# Fitting a helical minibinder to an Acidovorax DUF6968 protein

How do you grip a surface that is both oily and charged? This site, on a DUF6968 domain-containing protein from an unclassified Acidovorax, has a helix on which leucines and aromatic rings lie among basic and acidic side chains. Beside it, strands and a loop offer histidines and backbone hydrogen-bonding groups. A binder has to cover the oily parts while compensating polar groups for the water they lose.

Target sequence: MATSSFIAYRSIYAVSQDGGSRMVCLSIGAPYQMSQDEWACAVGLSGLHENLHDIHAADSWQALQLAAQFIRKLLGYFVEEGGKLYWPSPDVEIALQELFPYTTGPRNGP

Starting minibinder, 68 residues: NKKAVSEEANDFELDLSLFLSQAKKFSPSPRKLAEAFAKNAKEIKKNPKLMKRARKIIKAFFLSKASQ

All structures and binding changes here are a computational model's predictions, not experimental observations. Each round makes substitutions in the template, meaning the best design so far, and "position" always refers to the binder.

## Round 1

What follows from E to K at position 7 and D to N at position 11, both in helix 1? E7 has no steady target contact, while D11 forms a salt bridge with the target's K73.

Prediction: The pair is computed to be unfavorable, and no reliable pose emerges. Removing negative charge near K73 may be the cost. The starting design remains the template.

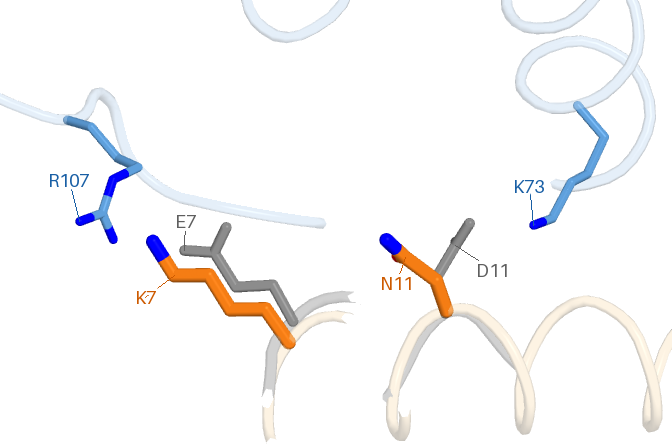
Binder substitutions E to K at position 7 and D to N at position 11, overlaid on the earlier pose, with old side chains gray, new ones orange, and target K73 and R107 blue. The close-ups each come from a single predicted structure, whose polar contacts are dashed; a bond that most other predictions lack is treated as absent in the text.

## Round 2

How does the binder take L to I at position 14 and L to F at position 63? L14, in helix 1, rests against target Q69 and K73; L63, in helix 3, meets target Y77.

Prediction: Predicted affinity is lower, and the binder's placement is uncertain. Both replacements are hydrophobic, which suggests that shape matters at one position or both.

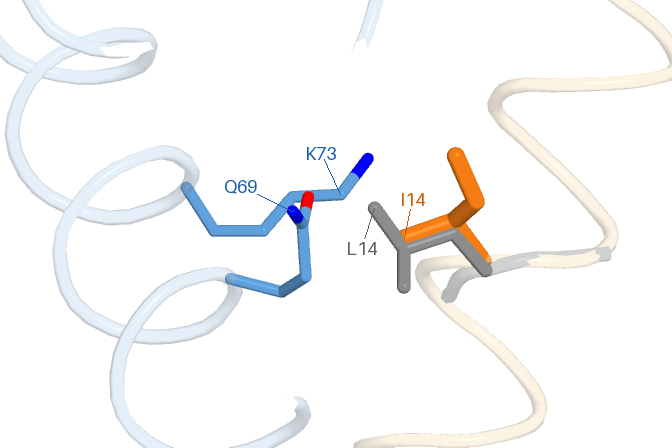
L to I at position 14, overlaid on the earlier pose beside target Q69 and K73.

## Round 3

What about D to I at position 11 with K to L at position 25? D11 pairs with target K73. Farther along helix 1, K25 pairs with target E38 and lies against H56.

Prediction: These substitutions are predicted to impair binding, with no dependable pose. Neither hydrocarbon side chain can form a salt bridge, a plausible reason.

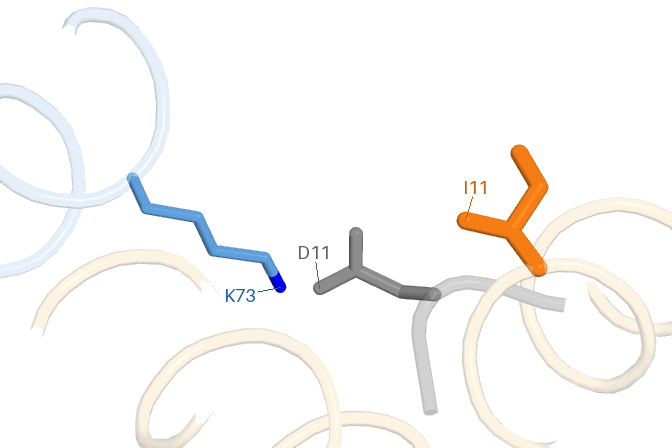
D to I at position 11, overlaid on the earlier pose near target K73.

## Round 4

What happens with D to E at position 11 and K to Y at position 65? D11 bridges to target K73, while K65, in helix 3, only grazes target H53.

Prediction: Predicted affinity is much higher, and this becomes the template. E11 forms salt bridges with both R72 and K73 of the target, plus a backbone hydrogen bond to K73. Y65 still just brushes H53. Glutamate's extra methylene probably supplies useful reach, though the two substitutions are not tested separately.

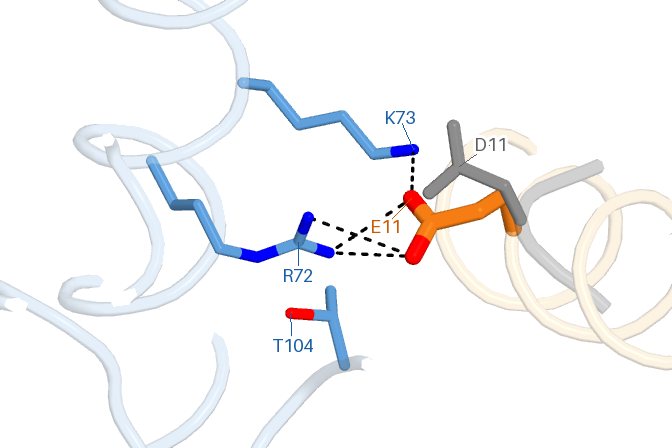
D to E at position 11, with target R72, K73 and T104.

## Round 5

What if two charges are reversed, E to K at position 11 and K to E at position 59? E11 engages target R72 and K73. K59, in helix 3, lies against target Y77 and forms salt bridges with E80 and E81.

Prediction: The reversal is computed to be highly unfavorable, leaving the pose unresolved. Each new side chain would face its own charge, so repulsion is likely.

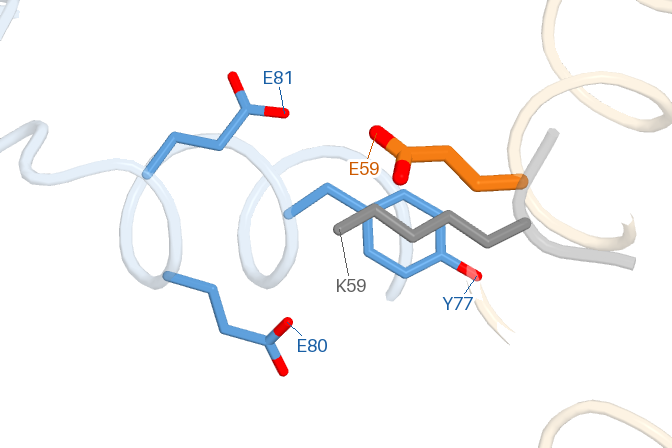
K to E at position 59, with target Y77, E80 and E81.

## Round 6

How do L to V at position 18 and A to K at position 66 fare? L18, in helix 1, touches the target's hydrophobic I55, L66 and F70. A66, late in helix 3, meets target H49.

Prediction: Predicted affinity is about the same, so the template stays. V18 keeps only F70, while K66 contacts and hydrogen-bonds to H49 and makes a backbone hydrogen bond with target H53. Elsewhere, binder L14 loses its packing and Q22 trades target F70 for H56. Gains and losses may cancel.

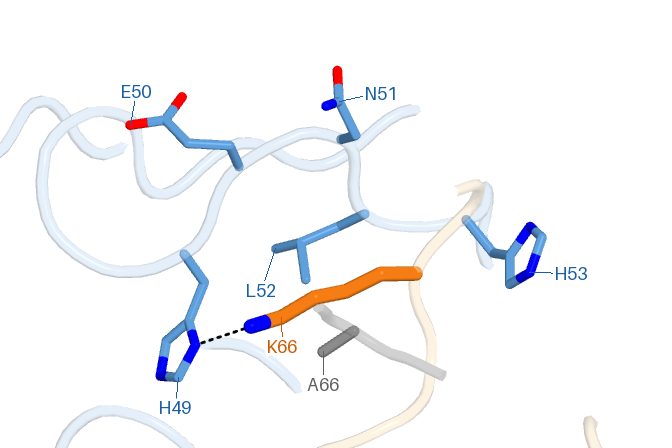
A to K at position 66 near target H49 through H53, with the old binder overlaid on the new pose.

## Round 7

What comes of F to M at position 26 and K to I at position 59? F26, in a loop, touches target H53; K59 spans target Y77, E80 and E81.

Prediction: Together they are predicted to diminish binding sharply, and no trustworthy pose results. Isoleucine cannot pair with the glutamates, although losing the ring at position 26 could also matter.

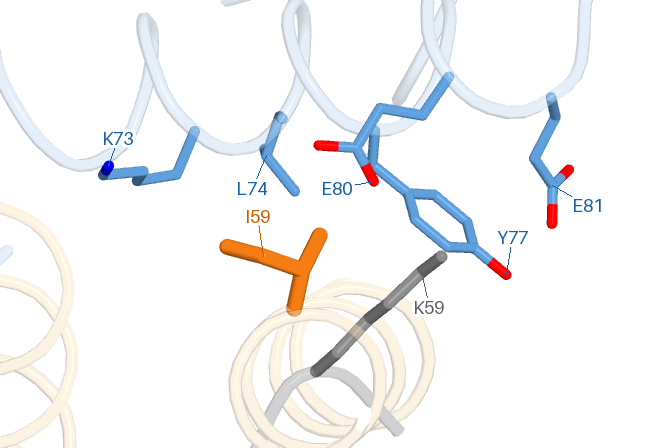
K to I at position 59, with target Y77, E80, E81 and their neighbors.

## Round 8

Where do L to V at position 14 and K to N at position 59 lead? L14 contacts target Q69 and K73, and K59 reaches past target Y77 to E80 and E81.

Prediction: Predicted affinity is far lower, without a clear docking arrangement. Both side chains shorten and one loses its charge, probably sacrificing packing and salt bridges.

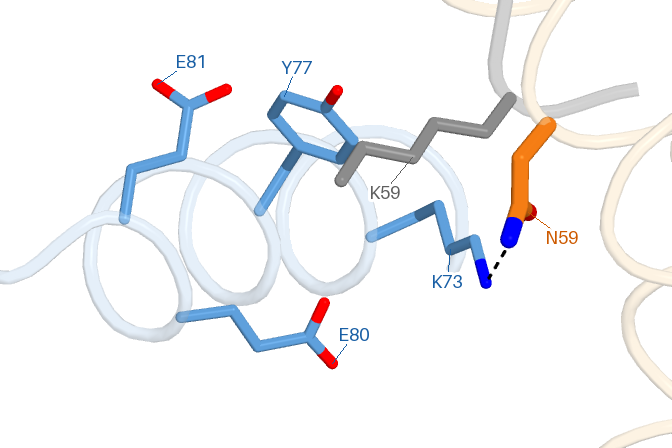
K to N at position 59, with target K73, Y77, E80 and E81.

## Round 9

And L to V at position 14 with D to M at position 15? These helix 1 neighbors share target K73: L14 leans on it and on Q69, while D15 pairs with its charge.

Prediction: This combination is predicted to impair binding severely. The new contacts are uncertain, but methionine's inability to replace the salt bridge may contribute.

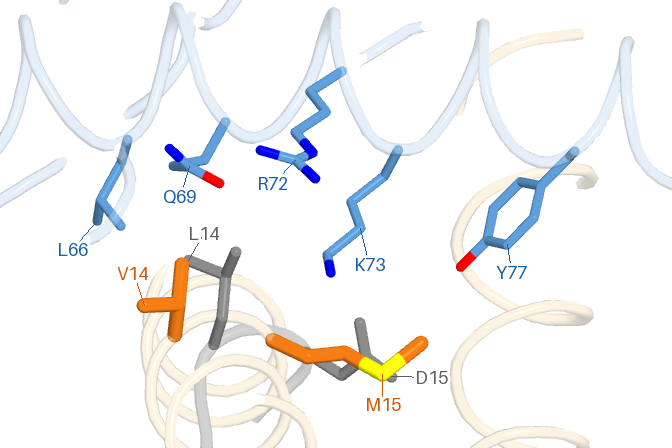
L to V at position 14 and D to M at position 15, with target L66, Q69, R72, K73 and Y77.

## Round 10

What is the effect of E to N at position 7 and K to N at position 59? E7 lacks a steady partner, whereas K59 contacts target Y77, E80 and E81.

Prediction: The change is computed to be strongly unfavorable, with no settled pose. Since E7 contributes little contact, suspicion falls on the loss of K59.

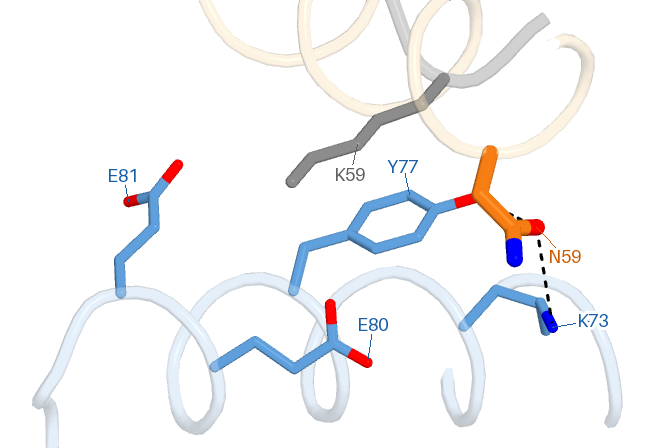
K to N at position 59, beside target K73, Y77, E80 and E81.

## Round 11

What do L to I at position 18 and A to K at position 60 do? L18 sits against target I55, L66 and F70. A60, in helix 3, has no consistent target contact.

Prediction: They are predicted to improve binding, and both enter the template. I18 contacts target L66, F70 and K73, while K60 finds no steady partner. Binder Q22 loses target F70, and K25 loses its bridge to target E38. Isoleucine's branching may fit better, but the contacts alone do not explain the gain.

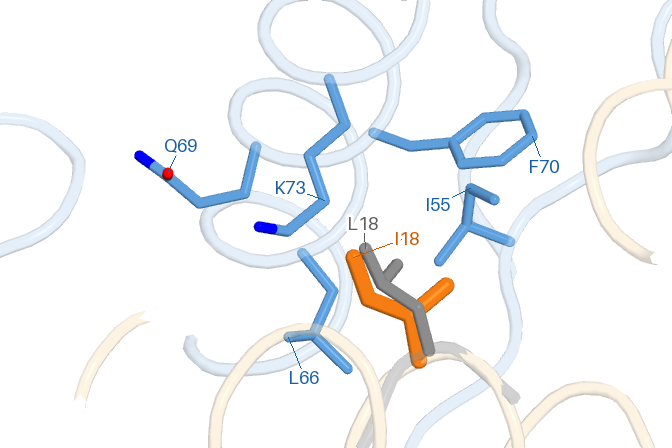
L to I at position 18, with target I55, L66, Q69, F70 and K73.

## Round 12

How does the interface respond to I to W at position 18 and Y to T at position 65? I18 nestles against target L66, F70 and K73; Y65 skims target H53.

Prediction: Computed affinity is much lower, and the binder cannot be placed reliably. Tryptophan may be too bulky for this patch, and threonine tends to be a poor helix former.

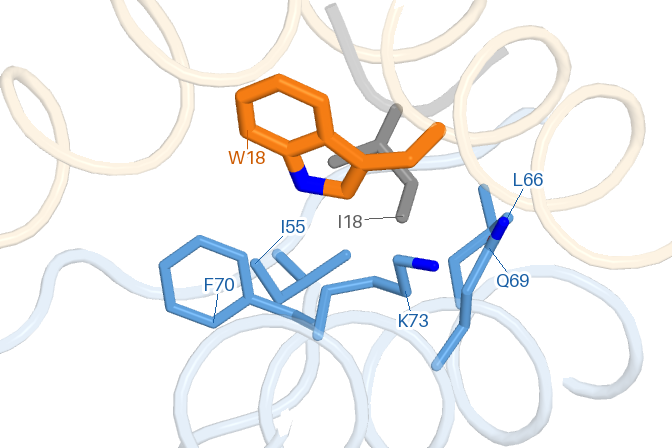
I to W at position 18, with target I55, L66, Q69, F70 and K73.

## Round 13

What about I to K at position 18 and K to S at position 25? I18 covers target L66, F70 and K73, and K25 rests on target H56.

Prediction: The pair is predicted to diminish binding greatly, with the pose left in doubt. Burying a charge against L66 and F70 is probably costly, and serine may fall short of H56.

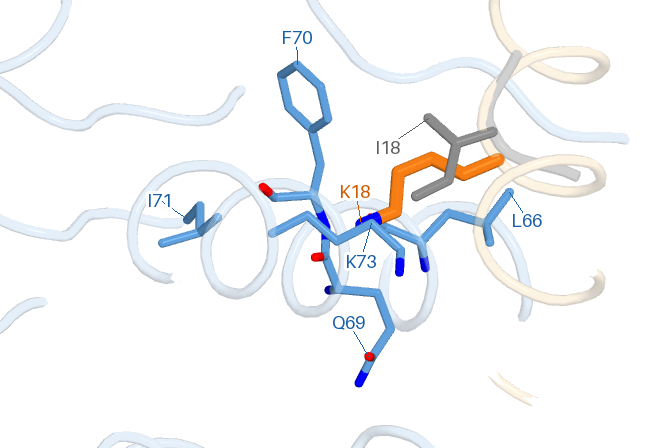
I to K at position 18, overlaid on the earlier pose with target L66, Q69, F70, I71 and K73.

## Round 14

What results from L to F at position 14 and A to L at position 66? L14 touches target Q69 and K73; in this template, A66 meets target L74.

Prediction: Predicted affinity is far lower. F14 retains only Q69. The new leucine contacts target F70 and makes a backbone-to-backbone hydrogen bond with H53, but binder I18 loses target L66 and K73. The larger side chains may shift helix 1 out of place.

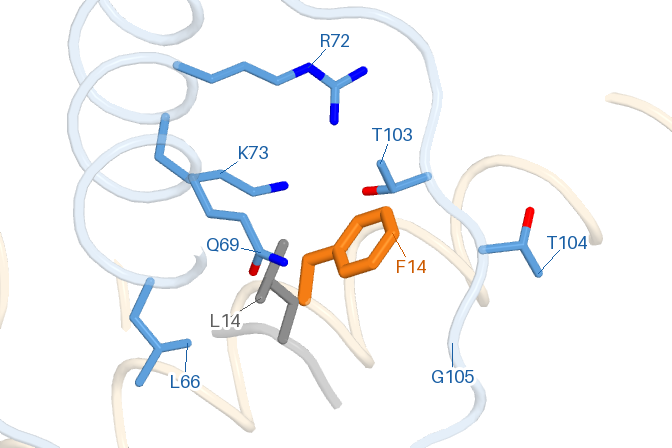
L to F at position 14, with target residues including L66, Q69, R72 and K73.

## Round 15

How do D to L at position 15 and Q to R at position 68 play out? D15 lies against target K73 and forms a salt bridge with it. The terminal Q68 lightly brushes target E50, N51 and H53.

Prediction: They are computed to be very unfavorable, yielding no convincing pose. As in round 9, losing an acidic partner for K73 is a plausible cause.

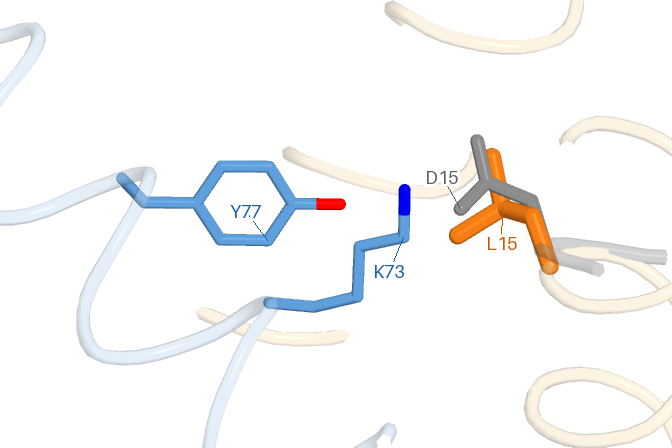
D to L at position 15, with target K73 and Y77.

## Round 16

What if L to F at position 14 accompanies S to N at position 17? L14 meets target Q69 and K73, while S17, one helical turn along, touches target L66.

Prediction: This pairing is predicted to impair binding heavily. F14 hardly reaches Q69 and K73, and N17 only grazes target Q62 and L66. Binder Q22 and Y65 gain contacts, but I18 again loses target L66 and K73. That repeated loss points toward phenylalanine fitting poorly.

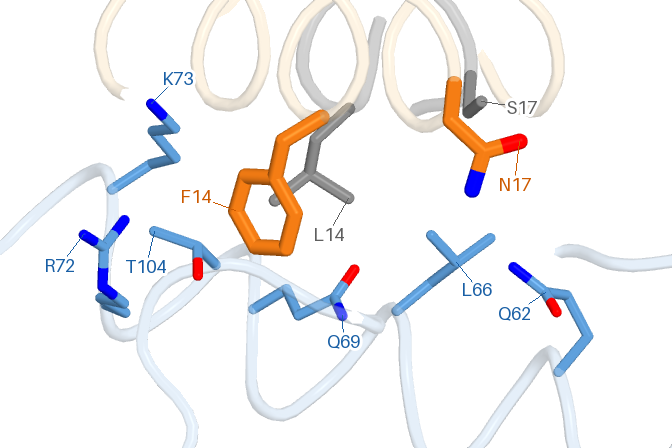
L to F at position 14 and S to N at position 17, with target residues including Q62, L66, Q69 and K73.

## Round 17

What follows from L to D at position 14 and K to W at position 59? L14 lies along target Q69 and K73; K59 engages target Y77, E80 and E81.

Prediction: Modelled affinity is far lower, and the pose is undetermined. Any attraction between aspartate and K73 apparently fails to offset giving up leucine's packing and lysine's salt bridges.

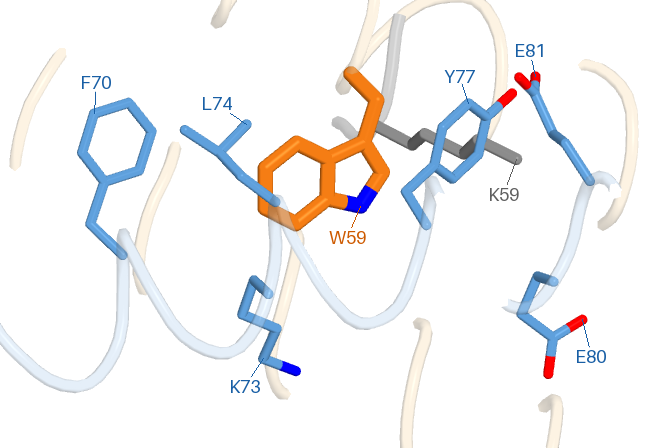
K to W at position 59, with target Y77, E80, E81 and nearby residues.

## Round 18

What happens with Q to N at position 22 and K to Y at position 25? Q22, in helix 1, hydrogen-bonds to the backbone of target D54 and touches I55. K25 leans on target H56.

Prediction: These substitutions are predicted to boost binding greatly, giving a new template. N22 rests on H56 and hydrogen-bonds to its backbone, while Y25 lies against target E38 and H56 and hydrogen-bonds to E38. Binder Y65 picks up the D54 backbone, and S21 loses its bond to H56. The shorter amide and the hydroxyl-bearing ring seem to suit these strands, though the credit cannot be divided.

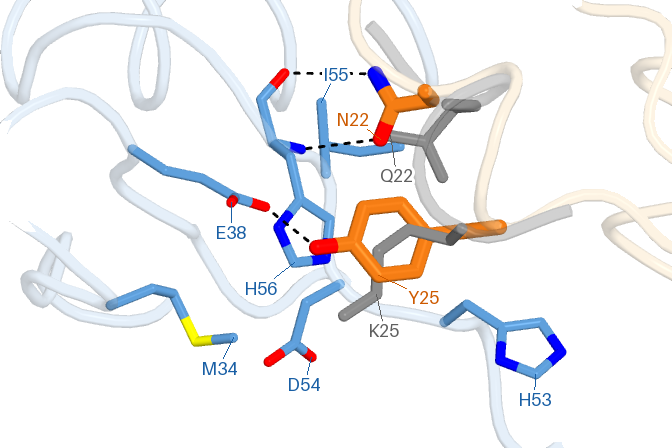
Q to N at position 22 and K to Y at position 25, with target M34, E38 and H53 through H56.

## Round 19

How do E to D at position 11 and N to S at position 22 compare with the template? E11 bridges target R72 and K73, and N22 holds the backbone of target H56.

Prediction: Predicted affinity is much lower, so the template stands. D11 scarcely meets K73, S22 only skims target I55 and H56, and binder I18 loses target L66 and K73. Both replacements are probably too short to maintain their polar links.

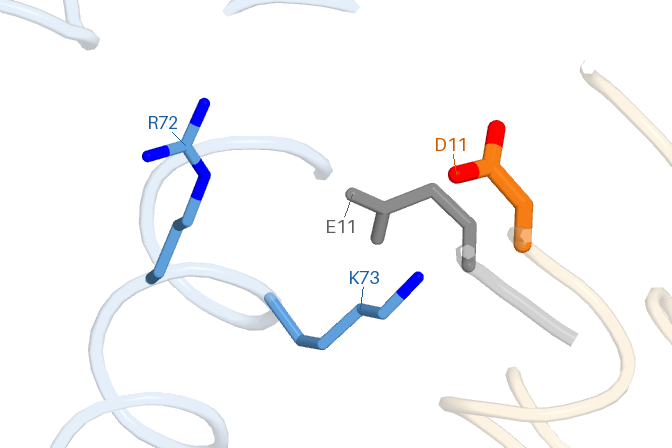
E to D at position 11, with target R72 and K73.

## What this target wants

The best design comes from round 18, with predicted affinity far above the start and a confidently modelled interface. It carries E11 and Y65 from round 4, I18 and K60 from round 11, and N22 and Y25 from round 18.

Final sequence: NKKAVSEEANEFELDLSIFLSNAKYFSPSPRKLAEAFAKNAKEIKKNPKLMKRARKIIKKFFLSYASQ

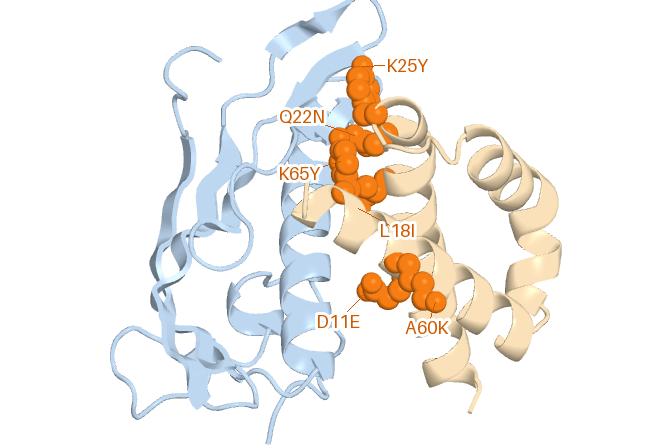
The final complex, with the target pale blue, the binder pale orange, and side chains that differ from the start as orange spheres.

Because substitutions come in pairs, preferences at single positions are inferences. Along the target helix, the predictions favor matched charges: glutamate at position 11 for R72 and K73, aspartate at 15 for K73, and lysine at 59 for Y77, E80 and E81. They also favor medium-sized aliphatic side chains, with leucine at position 14 against target Q69 and isoleucine at 18 over target L66 and F70. Binder F62 and L63 cover target Y77, and A66 fits against target H49 and L74.

Toward the strands and loop, the predictions favor side chains that both pack and hydrogen-bond: asparagine at position 22 for target H56, tyrosine at 25 for E38 and H56, and tyrosine at 65 for H53 and D54. Binder K24 adds a salt bridge to E38.

The predictions argue against removing or reversing the charges at positions 11, 15 and 59, replacing the leucine at 14, putting great bulk or charge at 18, and shortening the side chains at 11 and 22 until they miss their partners.